The target is a DUF7674 family protein from Kitasatospora.

Target sequence: MSRPDWVERLFSVDPILGEDDADLGITLLLARIGTNFSSNIHSIPRESQREILGIAEEVLESGDEEEKAAIATGFLEEILKAWDEGFDLKSLWEFVGPRSRSFCLDWNEFSGVASPEWMHQGQ

Starting nanobody, numbered sequentially along the chain: EVQLVESGGGLVQAGGSLRLSCAASGSISKIKGMGWYRQAPGKQRVVVASIFANGVTDYSNSVKGRFTISRDNAKNTVYLQMNSLKPEDTAVYYCWLRVGRTNDYWGQGTQVTVSS

Here is the predicted structure of the unmutated complex.
């Protein structure tokens, strides 16, 4: 398996994120992680929520193009999809790093979705 | 409303090639992604390949290196070039389209049969 080390770090935070699946490319694997994260948020300790979003931010800062796409197009877009369907992103927002926040705002604009005031605030 | 028209399936011998096409029409502004899923007899529908609005492609490991997904943006058409086909690639192949953030659409499916 040629996954980047941060993928293993991500799975190690909480088993509810699932397991690697060789039948998925990295972007769709991260979309599945995003679904498992948002659907099971209340079963994930707050410190683990912070760690998961911290890993995402690290990858957006230091990853290559494929790794950044896995986080942005896979993980973050799936969280925003969950938000459209009722996921409480506002309560999570303090853990969302600045590059992740910028992507969310850009994706909302691209998608024609208004960004609420709280998405513009903070770090 | 969105319409997906698939073509290119059929019967082929192992080692052969096929090219699937899927043309999207209708209310298809803001396409987020297009792709192909397949469902083998007795199994669940699983992803094969995806191509996203930013040009990123994603493949299942079982097809990486053998299959190539591409898109013609002017025609809103996604293609799957399938080379070095194996009997285990036998399945119904479904075109997938996501419009906006949450609207997924599926084709009716096209049968691909790879004989040994």
């Amino acid at each position: 398996m040629s996954r980047p080390d941060w993928v293993e770090r991500l799975f190690s935070v909480d088993p509810i994120l699932g397991e690697d699946d060789a039948d998925l490319g990295i972007t769709l694997l991260l979309a599945r992680i995003g679904t498992n994260f948002s659907s099971n948020i209340h079963s994930i300790p707050r410190e683990s929520q912070r760690e998961i979003l911290g890993i995402a931010e690290e990858v957006l800062e230091s990853g290559d193009e494929e790794e950044k796409a896995a986080i942005a197009t896979g993980f973050l877009e799936e969280i925003l999809k969950a938000w459209d369907e009722g996921f409480d992103l506002k309560s999570l927002w303090e853990f969302v790093g600045p590059r992740s926040r910028s992507f969310c705002l850009d994706w909302n604009e691209f998608s024609g979705v208004a960004s609420p005031e709280w998405m513009h605030q903070g770090q | 409303e969105v319409q997906l028209v698939e073509s290119g399936g059929g019967l082929v011998q192992a080692g052969g090639s096929l090219r699937l096409s899927c043309a999207a029409s209708g209310s298809i502004s803001k396409i987020k992604g297009m792709g192909w899923y397949r469902q083998a007899p007795g199994k669940q529908r699983v992803v094969v390949a995806s191509i996203f609005a930013n040009g990123v492609t994603d493949y299942s490991n079982s097809v990486k290196g053998r299959f190539t997904i591409s898109r013609d943006n002017a025609k809103n058409t996604v293609y799957l070039q399938m080379n070095s086909l194996k009997p285990e690639d036998t399945a119904v192949y479904y075109c997938w389209l996501r419009v906006g953030r949450t609207n997924d659409y599926w084709g009716q499916g096209t049968q691909v049969t790879v004989s040994s």

All structures and outcomes here are computed predictions, and none has been confirmed by experiment.

Trial 1. What do Y59R in CDR2 and R101P and T102I in CDR3 do to the starting design?

Result: They are predicted to destabilize the complex greatly, leaving no reliable binding pose. Originally, Y59 makes a backbone hydrogen bond with target G25, R101 forms a salt bridge with target D84, and T102 rests against target K81. Proline cannot keep that salt bridge, though its share of the loss is unknown.

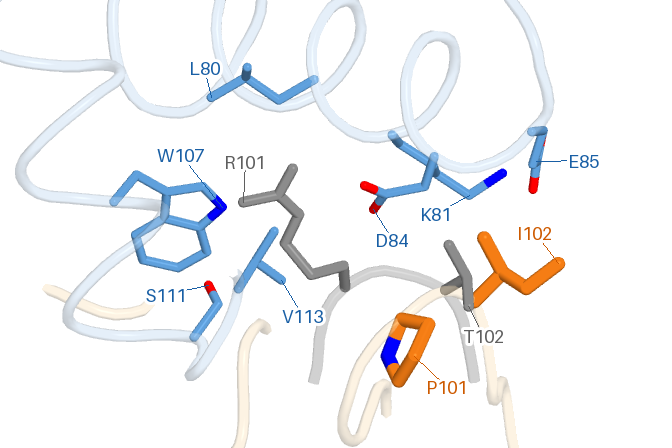
R101P and T102I overlaid on the earlier pose near target K81 and D84, with old side chains gray, new ones orange and target residues blue. These views use one predicted model apiece and draw its polar contacts as dashes; the text goes by what most predictions agree on, which may be fewer bonds.

Trial 2. How does the starting design respond to K30F in CDR1?

Result: The edit is predicted to stabilize the complex, and this variant becomes the current lead. Lysine only grazes the target, whereas phenylalanine lies against target W107, F110 and S111. This largely aromatic patch probably suits a ring better than a charged chain.

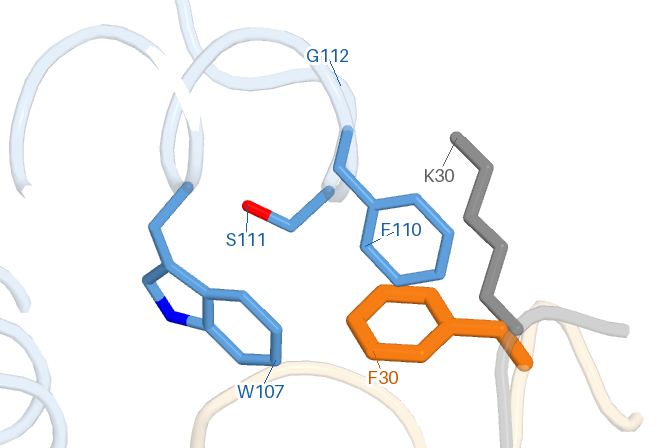
K30F beside target W107, F110 and S111.

Trial 3. What follows from S50G, N54S and D58K in CDR2?

Result: Strong destabilization is predicted, with no dependable pose. In the current lead, S50 brushes target L28, N54 hydrogen-bonds to target T73, and D58 bonds to the target backbone from G25 to L28. Lysine's side chain cannot accept hydrogen bonds as aspartate's does, which may contribute.

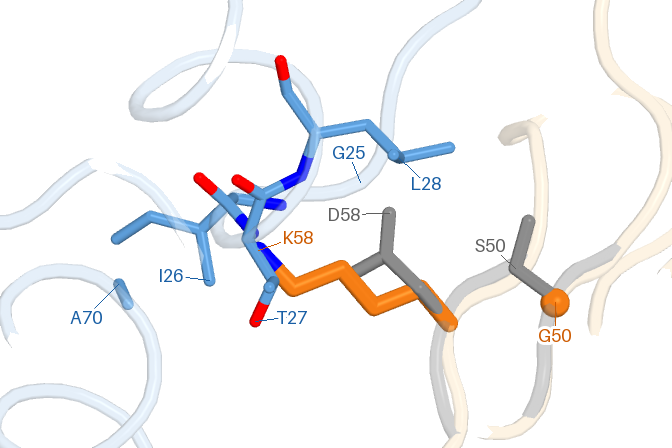
D58K and S50G overlaid on the earlier pose near target G25 to L28.

Trial 4. What if F30Y is combined with R98D and R101V in CDR3?

Result: The complex is predicted to be far less stable, and the binder's placement becomes uncertain. In the current lead, R98 pairs with target E78 and R101 with target D84. Removing both positive charges plausibly matters more than adding a hydroxyl at position 30.

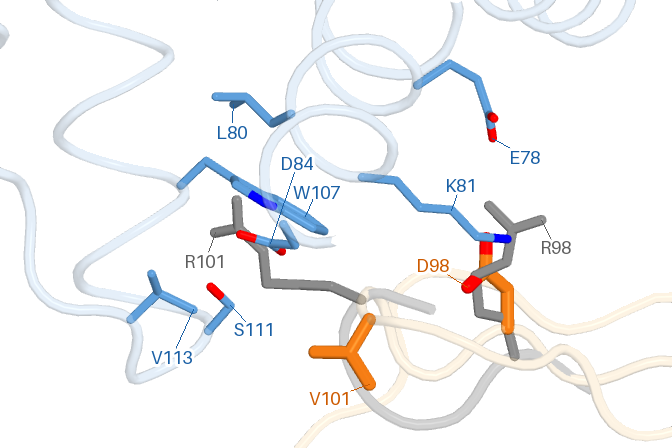
R101V and R98D near target E78, K81 and D84.

Trial 5. How do F30W and D58N fare together?

Result: The pair is predicted to destabilize the complex sharply. Tryptophan touches the same target residues as phenylalanine. N58 keeps bonds to the backbone of target T27 and L28 but not G25 or I26, and binder F52 loses its packing against target T27 and L28. Neither edit can be singled out.

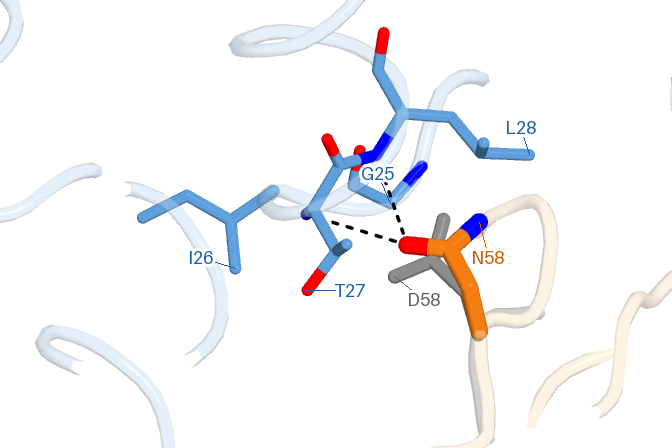
D58N beside target G25 to L28.

Trial 6. What is the effect of N54A, D58S and R98D?

Result: A large destabilization is predicted, and no trustworthy pose emerges. Alanine cannot supply the side-chain bond to target T73, serine has less reach than D58, and D98 would put an acid near target E78. Any of these could contribute.

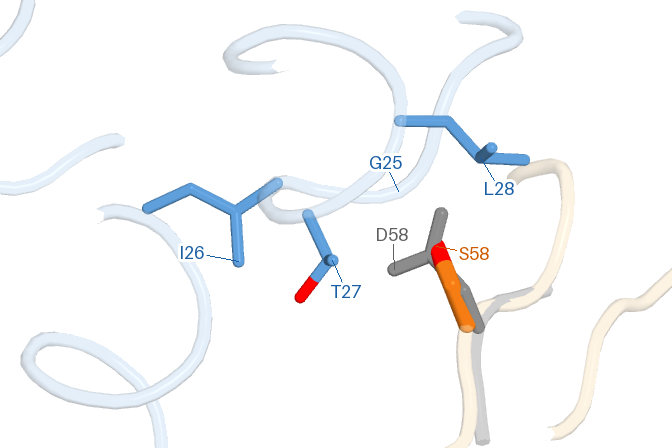
D58S with target G25 to L28.

Trial 7. What happens with D58N, R98S and T102D?

Result: These edits are predicted to destabilize the complex severely, leaving its arrangement unresolved. R98S removes the partner of target E78, and T102D adds an acid where threonine touches target K81 and D84. A poorer charge match is one possible cause.

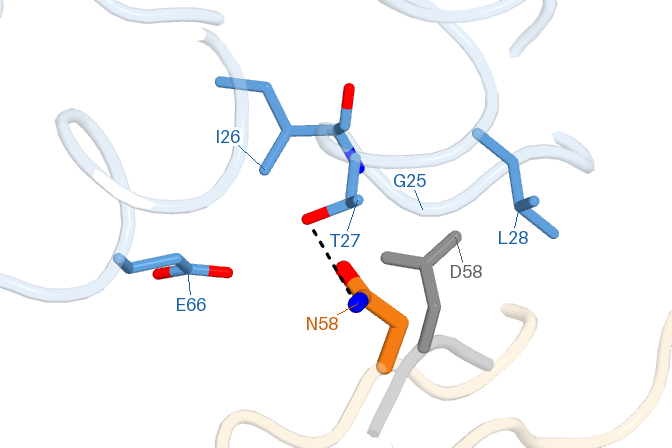
D58N near target G25 to L28 and E66.

Trial 8. How does the current lead take F30L with R98V?

Result: The complex is predicted to lose much of its stability. L30 still meets target F110 and S111 but no longer W107. V98 makes no lasting contact, giving up the salt bridge to target E78 and the packing against K81. Both shorter side chains seem to lack reach.

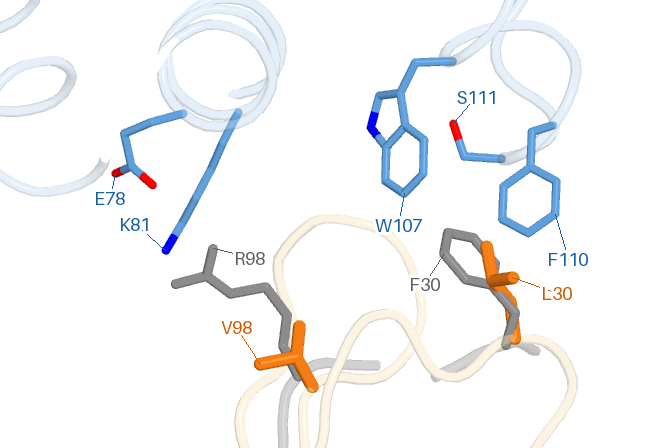
F30L and R98V with target E78, K81, W107 and F110.

Trial 9. What comes of D58M, R98E and R101S?

Result: They are predicted to destabilize the complex heavily, and the binder cannot be placed reliably. The edits remove the carboxylate that holds the target backbone and the arginines that pair with target E78 and D84, so several losses probably add up.

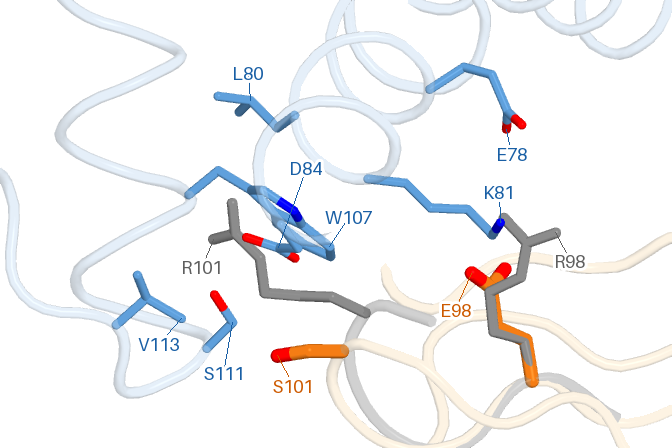
R101S and R98E overlaid on the earlier pose near target E78 and D84.

Trial 10. What do K32H in CDR1 and N54S do?

Result: They are predicted to stabilize the complex and join K30F in the current lead. H32 replaces a salt bridge to target E77 with a hydrogen bond and stays against W107, while S54 keeps the bond to target T73. Binder N61 gains bonds to target D23, and D58 gains one to target T27 while losing one to L28. The benefit may come from this resettling.

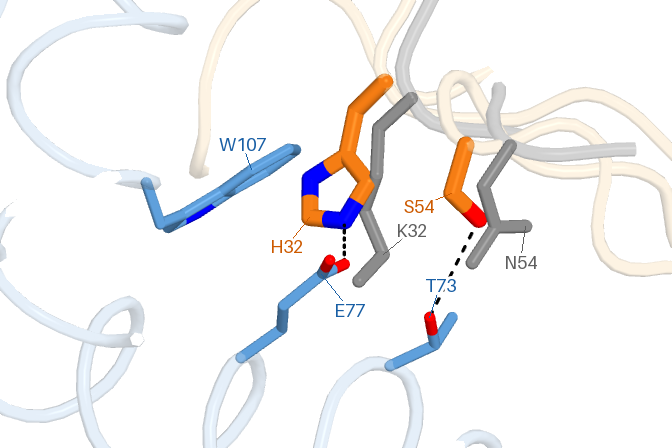
K32H and N54S beside target T73, E77 and W107.

Trial 11. What does R101N do alone?

Result: It is predicted to destabilize the complex greatly. Arginine forms a salt bridge with target D84, hydrogen-bonds to N108, S111 and the L80 backbone, and lies against V113. Asparagine reaches only target D84, suggesting that length and charge both matter here.

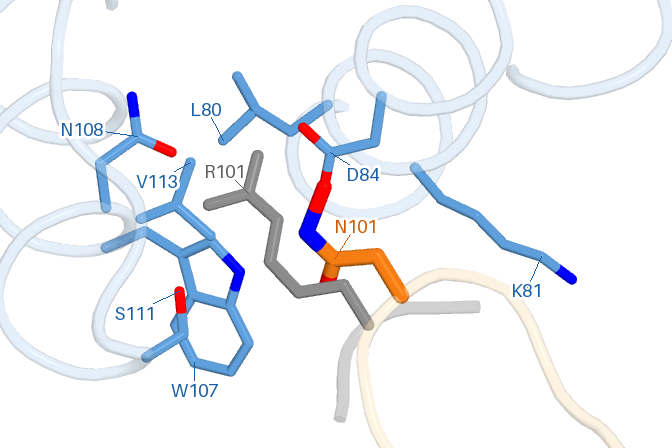
R101N among target D84, N108, S111 and V113.

Trial 12. How does D58G fare?

Result: A much less stable complex is predicted. Aspartate nestles against target G25, T27 and L28 and hydrogen-bonds to T27, whereas glycine hardly reaches L28. The side chain appears to anchor CDR2.

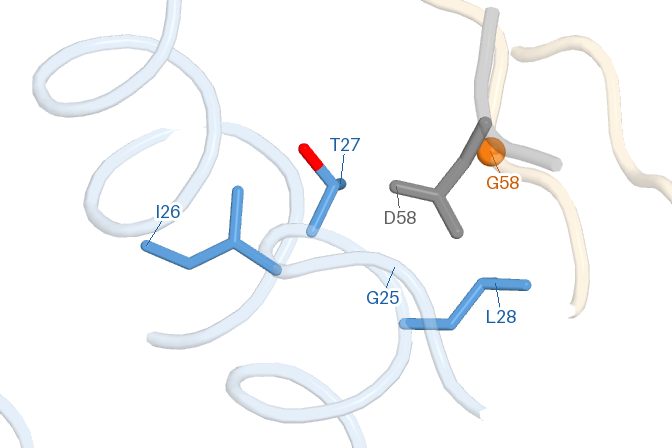
D58G beside target G25 to L28.

Trial 13. What is the effect of S29T in CDR1?

Result: Predicted stability is essentially unchanged, and the edit is not kept. Neither residue makes sustained contact with the target, which probably explains the tolerance.

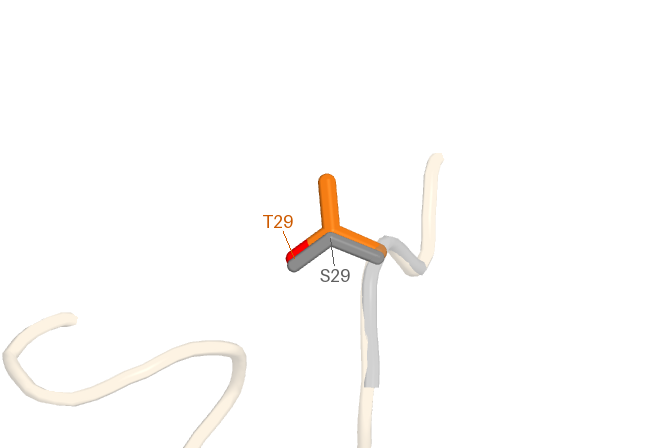
S29T, with no target residue near enough to draw.

Trial 14. What happens with A53Y and Y59N in CDR2?

Result: Together they are predicted to destabilize the complex strongly. Y53 touches target F110 as alanine does, but N59 loses the backbone bond to target G25. Framework links also disappear, from S62 to target D23 and from K64 to target E66. Either edit could be responsible.

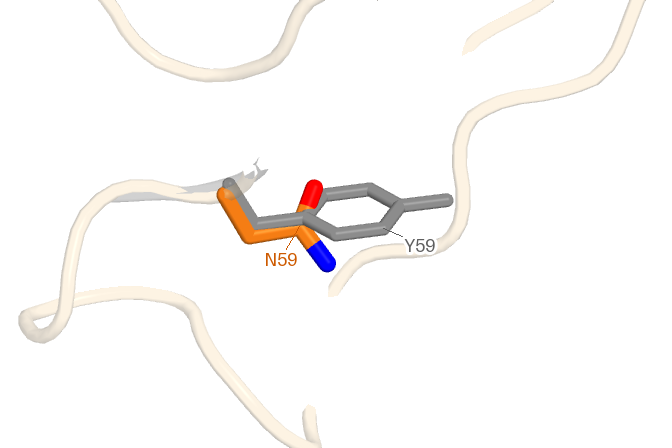
Y59N, with no target residue in drawing range.

Trial 15. What does D58K do by itself?

Result: The edit is predicted to destabilize the complex severely, with no credible pose. A long, positive side chain presumably cannot reproduce aspartate's fit and bonds at target T27. This edit could therefore account for trial 3.

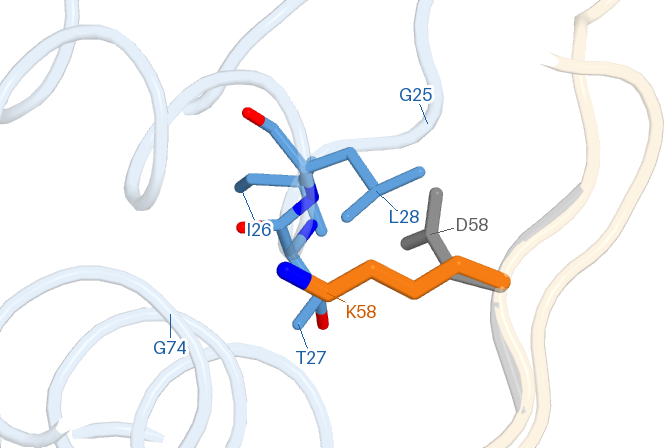
D58K overlaid on the earlier pose near target G25 to L28.

Trial 16. How do F30Q, T102I and N103L fare?

Result: They are predicted to stabilize the complex, and all enter the current lead. Q30 touches target F110 and hydrogen-bonds to its backbone. I102 stays against target K81 and E85 but leaves D84, and its CDR3 neighbor at 103 has no lasting contact before or after. The new bond may help, but H32 and R101 lose bonds to target E77 and S111, respectively, so the contacts explain the gain only partly.

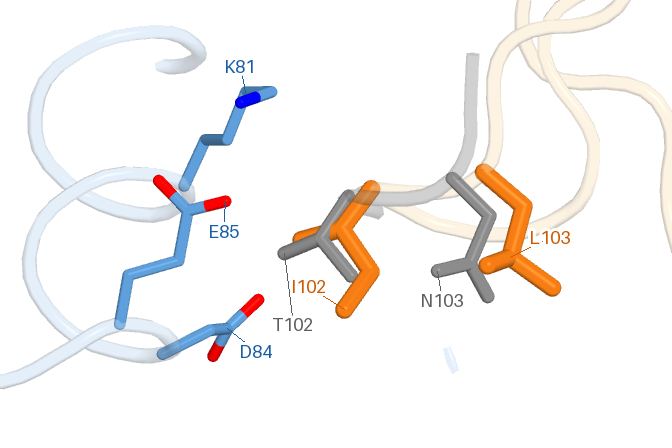
T102I and N103L near target K81, D84 and E85.

Trial 17. What follows from Y59L?

Result: The complex is predicted to be about as stable as before, and Y59 stays. Leucine only skims target G25, without the backbone bond. That bond seems dispensable, so its loss alone is unlikely to explain trial 14.

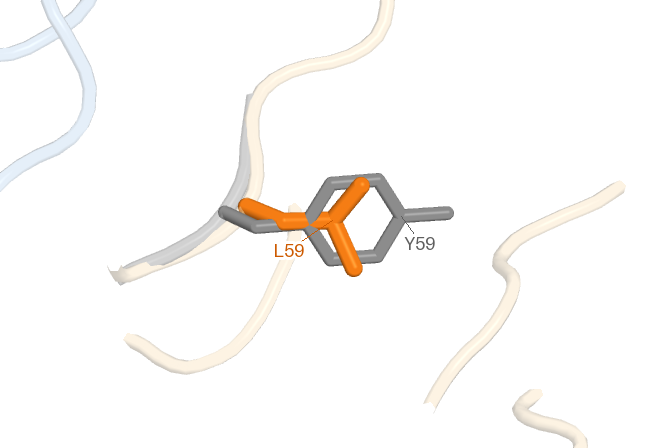
Y59L, with no target residue close enough to show.

Trial 18. What if V56A in CDR2 accompanies R98K?

Result: Strong destabilization is predicted. Alanine gives up most of valine's contact with target A69. K98 loses the salt bridge to target E78 yet remains near the like-charged target K81. Positive charge alone may not suffice at 98, though V56A could share the responsibility.

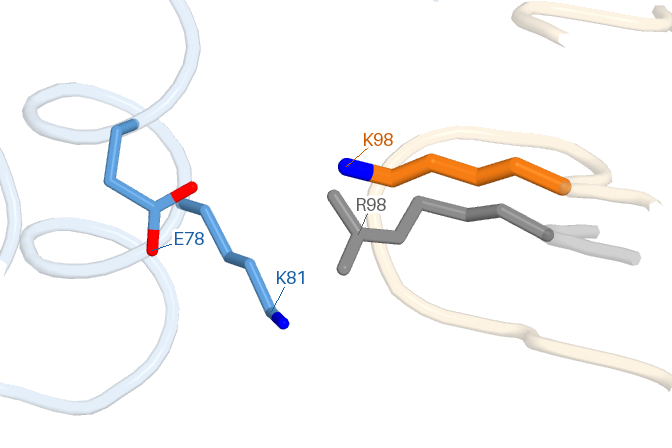
R98K beside target E78 and K81.

Trial 19. What do S29T, Q30K and H32A do in CDR1?

Result: They are predicted to destabilize the complex and are not kept. T29 stays clear of the target, K30 touches target F110 without the backbone bond, and A32 keeps target W107 but loses S111. Since S29T alone is neutral in trial 13, the other edits are the likelier cause.

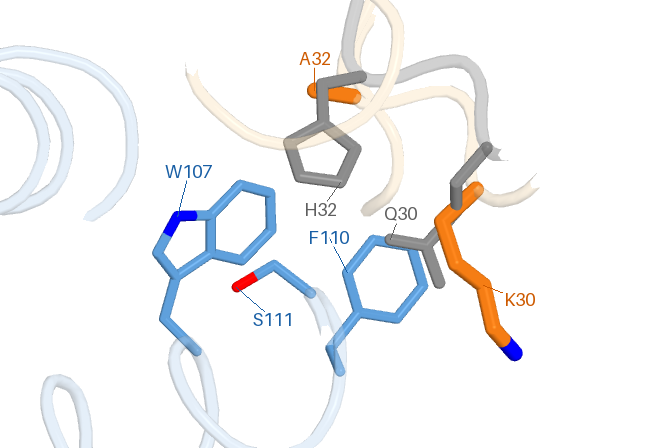
H32A and Q30K near target W107, F110 and S111.

The best design overall comes from trial 16 and carries K30Q, K32H, N54S, T102I and N103L. It is predicted to form a far more stable complex than the starting nanobody.

Final sequence: EVQLVESGGGLVQAGGSLRLSCAASGSISQIHGMGWYRQAPGKQRVVVASIFASGVTDYSNSVKGRFTISRDNAKNTVYLQMNSLKPEDTAVYYCWLRVGRILDYWGQGTQVTVSS

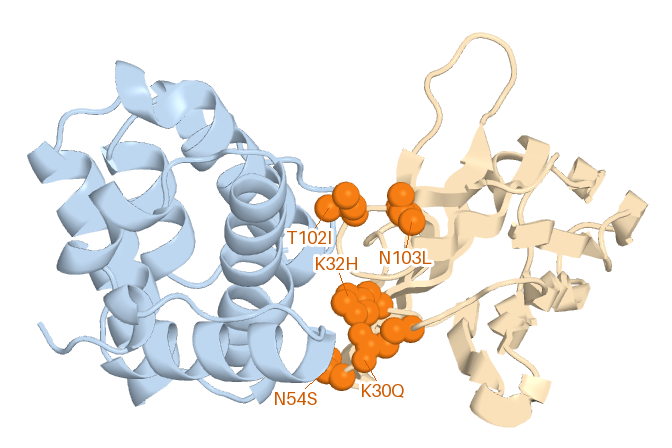
The final complex, with the target pale blue, the binder pale orange and side chains that differ from the start as orange spheres.

The predictions favor a binder anchored by aspartate at 58, against target G25 to L28, and arginine at 101, reaching target D84 and N108. Single edits support both. Arginine at 98, paired with target E78, also looks important, although it is only ever changed alongside other positions.

Near target W107 and F110, the predictions favor phenylalanine over lysine at 30 and, within combined edits, glutamine at 30 and histidine at 32. The best design also sets nonpolar F52, V56 and I102 against target L28, A69 and K81, respectively, while polar framework residues N61, S62 and K64 engage target D23 and E66. Threonine at 29 and leucine at 59 are tolerated. The changes to avoid are removing or reversing the acid at 58, shortening either CDR3 arginine, and probably placing acids opposite target E78 and D84.